The binder, an antibody Fv, covered two neighboring patches on a bacterial helix-turn-helix protein. One was a loop presenting proline, tyrosine and exposed backbone between lysines; the other was an acidic helix end and the turn after it.

The target sequence was: MLISHIGDLIKKSPYKREYIQDYMGVSRNTLSSWCSGKHSPKMEDAHKLADLLEVSIDDLYTYKREE

The starting design was: VH: QVQLVQSGAEVKKPGASVKVSCKASGYTFTSYFIHWVRQAPGQGLEWMGRISPDTGITKYAPRLQDRVTMTRDTSTSTVYMELSSLRSEDTAVYYCARISQFEGLAYWGQGTTVTVSS VL: DVVMTQSPLSLPVTLGQPASISCKSSQSLDEYYNYKPVHWFQQRPGQSPRRLIYKVSERASGVPDRFSGSGSGTDFTLKISRVEAEDVGVYYCMQSGPDYSTFGQGTRLEIK

Here is the predicted structure of the unmutated complex.
Amino acid sequence: MLISHIGDLIKKSPYKREYIQDYMGVSRNTLSSWCSGKHSPKMEDAHKLADLLEVSIDDLYTYKREE
Amino acid sequence: QVQLVQSGAEVKKPGASVKVSCKASGYTFTSYFIHWVRQAPGQGLEWMGRISPDTGITKYAPRLQDRVTMTRDTSTSTVYMELSSLRSEDTAVYYCARISQFEGLAYWGQGTTVTVSS
Amino acid sequence: DVVMTQSPLSLPVTLGQPASISCKSSQSLDEYYNYKPVHWFQQRPGQSPRRLIYKVSERASGVPDRFSGSGSGTDFTLKISRVEAEDVGVYYCMQSGPDYSTFGQGTRLEIK
Repeated sequence: MLISHIGDLIKKSPYKREYIQDYMGVSRNTLSSWCSGKHSPKMEDAHKLADLLEVSIDDLYTYKREE
Repeated sequence: QVQLVQSGAEVKKPGASVKVSCKASGYTFTSYFIHWVRQAPGQGLEWMGRISPDTGITKYAPRLQDRVTMTRDTSTSTVYMELSSLRSEDTAVYYCARISQFEGLAYWGQGTTVTVSS
Repeated sequence: DVVMTQSPLSLPVTLGQPASISCKSSQSLDEYYNYKPVHWFQQRPGQSPRRLIYKVSERASGVPDRFSGSGSGTDFTLKISRVEAEDVGVYYCMQSGPDYSTFGQGTRLEIK
């Protein structure tokens, strides 16, 4: 399963959520869905978000195997 | 432990280019951006730009964007800063520095002296 | 561009006395930030800079508690409660931004 870290990374960042929404060109609901892991950004948006936060794209998610 | 080790001192003539390297160790190279900062003799720190080692995407200080190029080689965990069309005022110590994720520039290289003289 | 302006640029201090360094941003940072990405660095003679304070007021690991940072609006301050001989050097504020980062001009601290 894929675990989103976007919510935690944004919370740690200095940016207001409204600023991130404007920078990314997305709605409040879209950004919230990325934070919760309900939806994933497409690859272009994932790269843009990782660049803004100065982290690797791999920092946005952790993959965990389920048994 | 995090280390950033830079290449040795350079002496250049005006109009030439210089390429300074910064080899990273002690962490996952692609996980953290590298910034470049320079300091002319007796002067303050000047931010030059930054690079994502993961993607190669850069942001440059507007004053330098026409002359600076930052690149990386993930196979050697090394970032590079190249400054072209050198002038005497480019004489400085050049530093690479890594962020400590949201905590500013926590780890600094030892600096590389670049001297531009005729 | 955000400009960070430090004062004073030269700060002679008697050993054991307090020191205070001011840094002002040319623009309010409030519209972008919940907390301000303003940091302070110390550069001792002949050395690379080292981080003292991050996020306005957070002391970096290994930094003595005589160093403190504060800030409100566009005004940020680094304080040293009692200056020691090893505190000689140049102090820089820095603002991290989404596109650009900028340093203040530096404040040279000397023992008089």

Binder residues are marked HC (heavy chain) or LC (light chain), unmarked residues are the target's, and numbering runs sequentially along each chain. All structures and binding effects were predicted by a model, so experiments might show something different.

At the start, the first LC binding loop lay along K12 to K16, while the HC met the acidic patch, where HC R50 formed salt bridges with D51 and E54.

The first step swapped F to Y at HC position 33, D to S at HC position 54 and Y to N at LC position 33, and predicted binding was far weaker. HC F33 had rested against D51 and E54, HC D54 had hydrogen-bonded to S56 and the I57 backbone, and LC Y33 had covered P14 and Y15. The variant could not be placed reliably, and no single swap could be blamed.

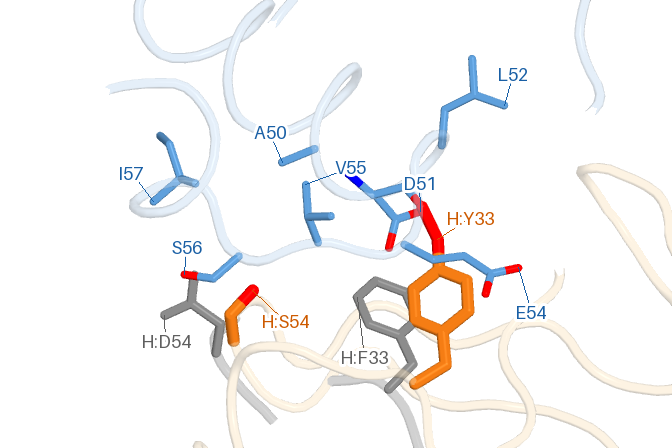
The swaps F to Y at HC position 33 and D to S at HC position 54 are shown with old side chains gray, new ones orange, and target residues including D51, E54 and S56 blue. These views use one predicted model apiece and draw its polar contacts as dashes; the text follows the consensus of the predictions, so the two can differ.

Swapping D to R at HC position 54, Y to R at LC position 33 and N to I at LC position 34 was computed to be highly unfavorable. LC N34 had paired its backbone with that of P14 and leaned on K16. No dependable complex emerged, but arginine would poorly replace the hydrogen-bond acceptor at HC position 54, and in the LC it may have repelled K16.

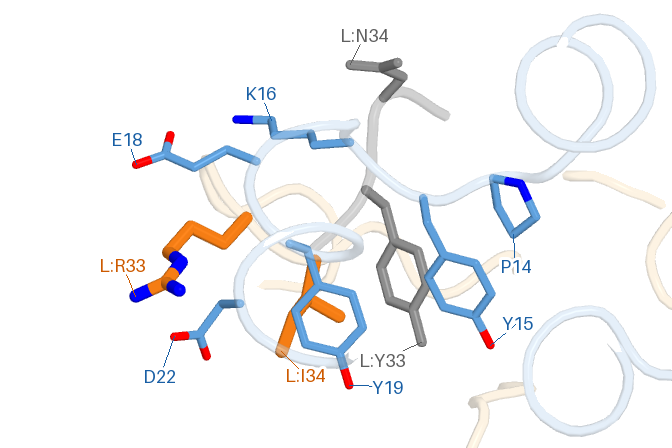
Y to R at LC position 33 and N to I at LC position 34 are overlaid on the earlier pose near P14, Y15 and K16.

With I to E at HC position 99, predicted binding became much stronger, and the swap was carried forward. The isoleucine had only grazed E54, and the glutamate put a like charge beside it, so the local contact did not explain the gain. The benefit may have been indirect: HC F102 left K12 and settled against P14, Y15 and E54, although LC P37 lost touch with P14.

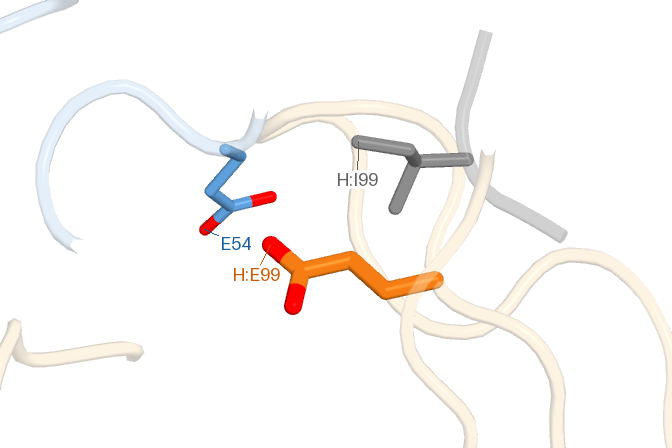
I to E at HC position 99 is shown beside E54.

The next step, D to K at LC position 30, left predicted binding far weaker than in the best design so far. In the starting complex, the backbone of LC D30 had hydrogen-bonded to K16. Reversing the charge near that lysine plausibly caused repulsion, though the variant's placement was too uncertain to confirm it.

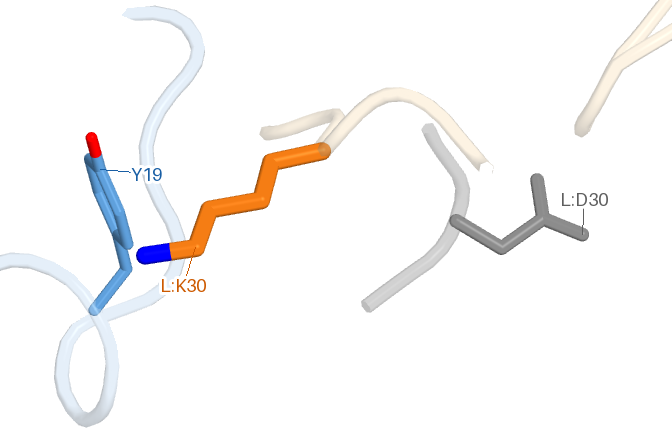
D to K at LC position 30 is overlaid on the earlier pose with Y19.

N to P at LC position 34 was computed to be strongly unfavorable. The asparagine had hydrogen-bonded to the backbones of P14 and Y15 and touched K16. The variant had no trustworthy pose, but proline lacks both a backbone NH and a polar side chain, and probably disrupted this pairing.

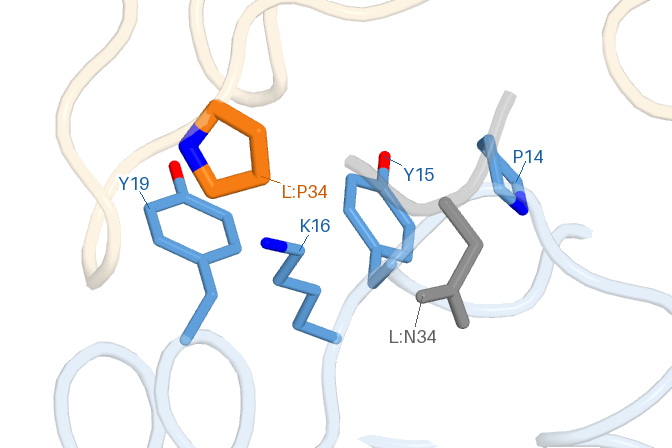
N to P at LC position 34 is superimposed on the earlier pose beside P14, Y15 and K16.

Predicted binding grew stronger with S to E at HC position 100, which was kept. Neither residue made lasting contact with the target, but the adjacent HC Q101 gained a hydrogen bond to the E54 backbone. The glutamate may therefore have acted through the shape of its own loop.

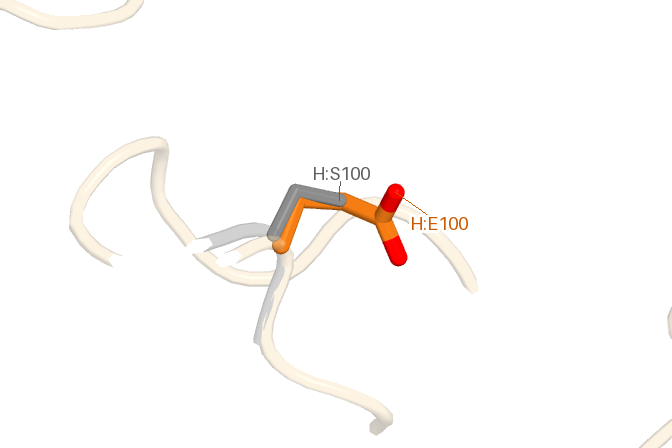
S to E at HC position 100 is shown with no target residue near enough to draw.

S to K at HC position 31 left predicted binding essentially unchanged and was not retained. Neither side chain engaged the target steadily. Elsewhere, HC Q101 gained a hydrogen bond to the L53 backbone while LC N34 lost its bond to the Y15 backbone.

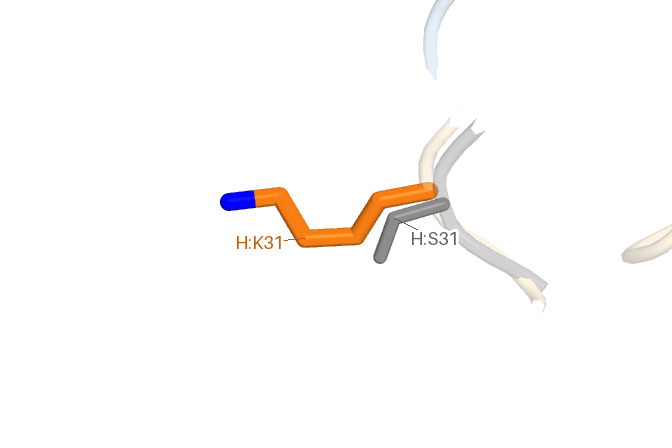
S to K at HC position 31 appears with no target residue in drawing range.

A step combining Q to Y at HC position 101, F to L at HC position 102 and Y to W at LC position 33 made predicted binding much weaker. HC Q101 had bonded to the E54 backbone, and HC F102 had bridged both patches, touching S13, P14, Y15, L53 and E54. Leucine may have filled that space poorly, or the larger rings may have crowded the interface; without a credible pose or separate swaps, the cause stayed open.

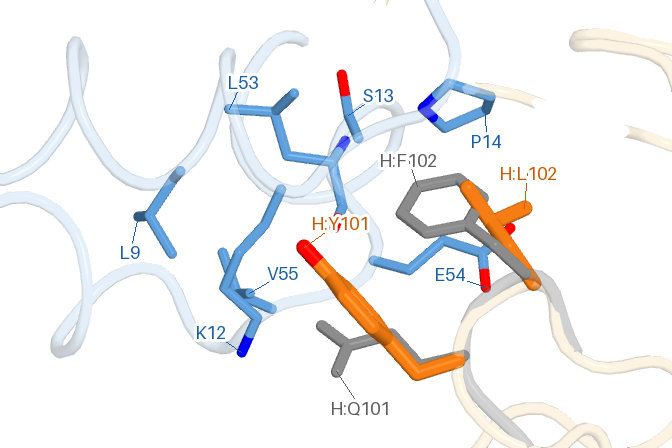
Q to Y at HC position 101 and F to L at HC position 102 are overlaid on the earlier pose near S13, P14, L53 and E54.

On its own, Y to L at LC position 33 was computed to be very unfavorable. The tyrosine had lain against P14 and Y15, whose rings suit an aromatic partner. Losing that broad face may have mattered in this design, though the variant yielded no reliable complex to inspect.

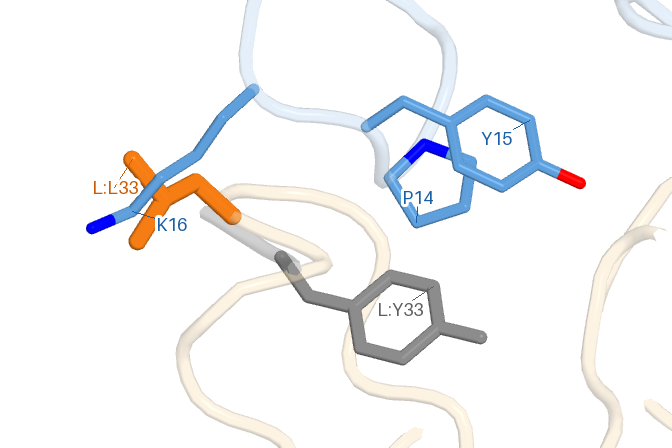
Y to L at LC position 33 is laid onto the earlier pose beside P14, Y15 and K16.

When E to N at HC position 99 and S to A at LC position 96 accompanied Y to L at LC position 33, predicted binding was stronger, and all three entered the best design so far. HC N99 hydrogen-bonded to E54, replacing a like-charge pairing. LC L33 preserved the packing against P14 and Y15, while LC position 96 still made no steady target contact.

Nearby, HC D54 gained a bond to the I57 backbone and HC T55 reached H47, although HC Q101 and LC N34 lost their bonds to the E54 and Y15 backbones. Relief of repulsion was a plausible contributor, but no swap was isolated in this setting. Since the leucine alone had been so costly, its effect appeared to depend on its companions.

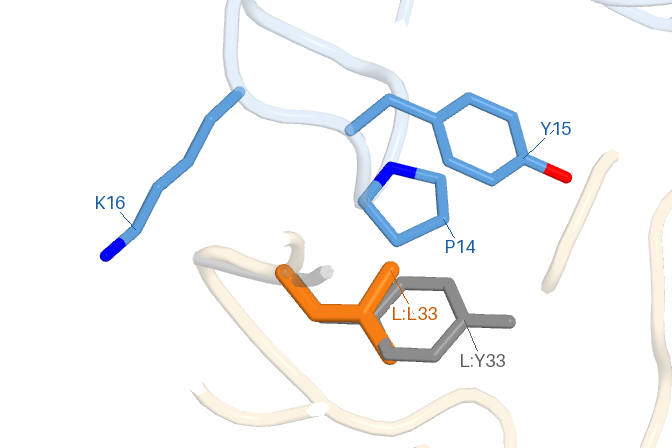
Y to L at LC position 33 is shown with P14, Y15 and K16.

Together, I to V at HC position 57, Y to W at LC position 32 and Y to F at LC position 35 were computed to be unfavorable. The shorter valine lost H47 and scarcely reached D51. LC F35 kept its packing but lacked the hydroxyl to bond with the K12 backbone. LC W32 retained the contacts with K16 and Y19 and added E18, apparently without offsetting those losses.

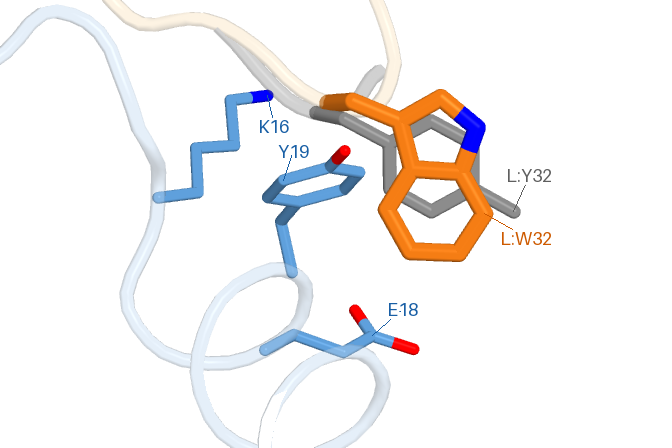
Y to W at LC position 32 is shown with K16, E18 and Y19.

P to N at LC position 37 gave weaker predicted binding. The proline had sat against P14, which the asparagine only brushed. LC Y35 also stopped packing against K12, although HC Q101 gained a hydrogen bond to that lysine. The rigid, nonpolar ring probably both matched P14 and steadied its own loop.

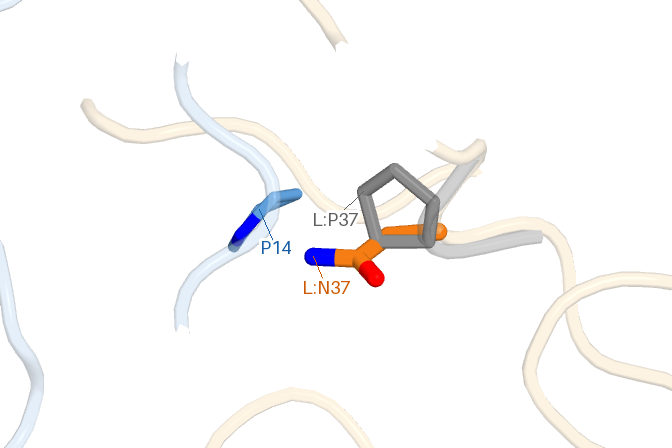
P to N at LC position 37 appears next to P14.

Predicted binding was far weaker after N to H at HC position 99, E to Q at LC position 31 and D to F at LC position 99. HC H99 still hydrogen-bonded to E54, LC Q31 remained at the fringe of K16, and LC F99 packed against Y23. HC K59 gained a salt bridge to D51, but packing was lost between HC I57 and H47, LC Y35 and K12, and LC P37 and P14. This mixed exchange did not account for so large a decline.

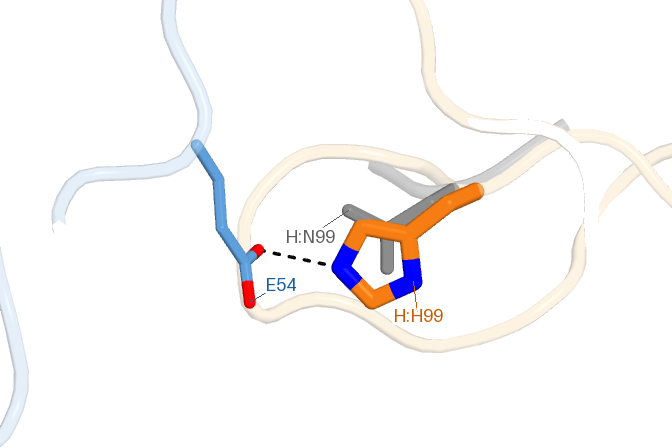
N to H at HC position 99 is shown with E54.

The combination of F to W at HC position 33, T to K at HC position 55 and D to Y at LC position 30 was computed to be sharply unfavorable. HC K55 made a hydrogen bond to H47 and a salt bridge to D51, but HC I57 lost its packing against both. HC W33 no longer covered D51, and LC Y30 lost the aspartate's faint contact with K16. The new polar bonds may have been a poor trade for close packing.

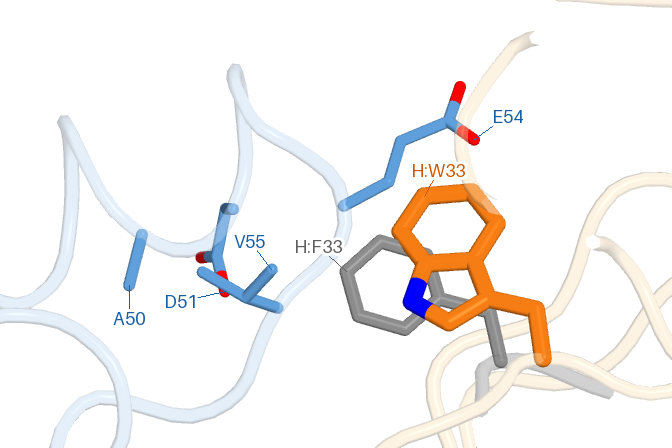
F to W at HC position 33 is shown among A50, D51, E54 and V55.

Swapping Q to R at HC position 101 was computed to be about neutral, so the glutamine stayed. Where glutamine had simply rested on E54, arginine also bonded to its backbone, touched V55 and formed a salt bridge with D59. LC P37, however, lost contact with P14, which together with the cost of desolvating a charge may have canceled the gain.

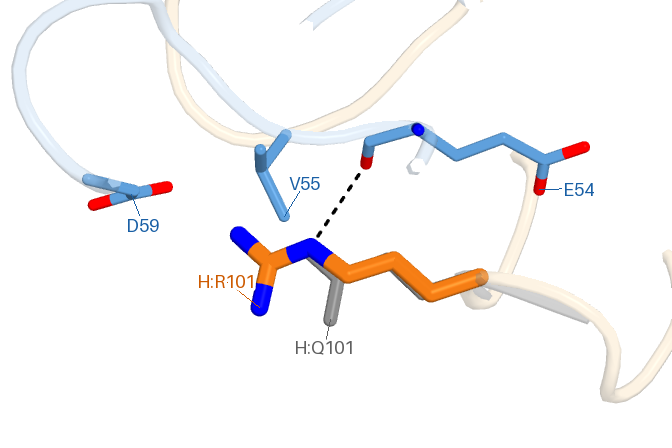
Q to R at HC position 101 is shown with E54, V55 and D59.

The best design overall came from the tenth step, with predicted binding far stronger than at the start and a confidently modelled interface. Its net swaps were I to N at HC position 99, S to E at HC position 100, Y to L at LC position 33 and S to A at LC position 96.

Its sequence was: VH: QVQLVQSGAEVKKPGASVKVSCKASGYTFTSYFIHWVRQAPGQGLEWMGRISPDTGITKYAPRLQDRVTMTRDTSTSTVYMELSSLRSEDTAVYYCARNEQFEGLAYWGQGTTVTVSS VL: DVVMTQSPLSLPVTLGQPASISCKSSQSLDEYLNYKPVHWFQQRPGQSPRRLIYKVSERASGVPDRFSGSGSGTDFTLKISRVEAEDVGVYYCMQAGPDYSTFGQGTRLEIK

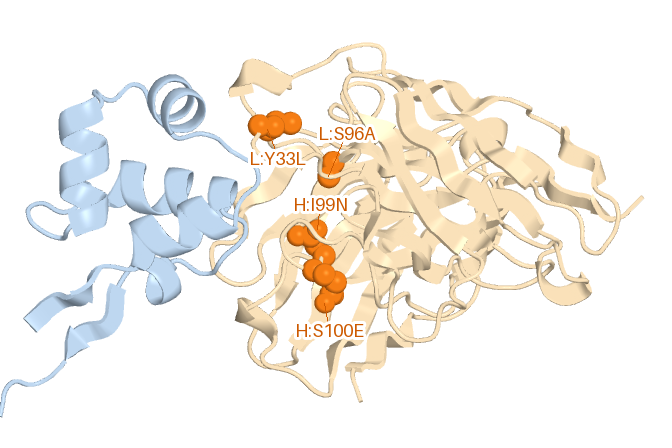
The whole final complex is shown with the target pale blue, the binder pale orange, and side chains that differ from the start as orange spheres.

At the acidic patch, the predictions favored a design with a compact, neutral hydrogen-bond donor at HC position 99 facing E54, a positive HC R50 against D51, and an acceptor, HC D54, at the I57 backbone. Hydrophobic HC F33 and HC I57 packed around these, and the aromatic HC F102 spanned both patches, with glutamate preferred to serine at HC position 100. Along the target's proline loop, they favored backbone pairing by LC Y32 and LC N34, a hydroxyl-bearing ring at LC position 35, and nonpolar cover for P14 from LC P37 and LC position 33, where leucine served only alongside other swaps. They argued against lysine at LC position 30, proline at LC position 34 and asparagine at LC position 37, and gave no advantage to variants that added salt bridges while losing existing packing.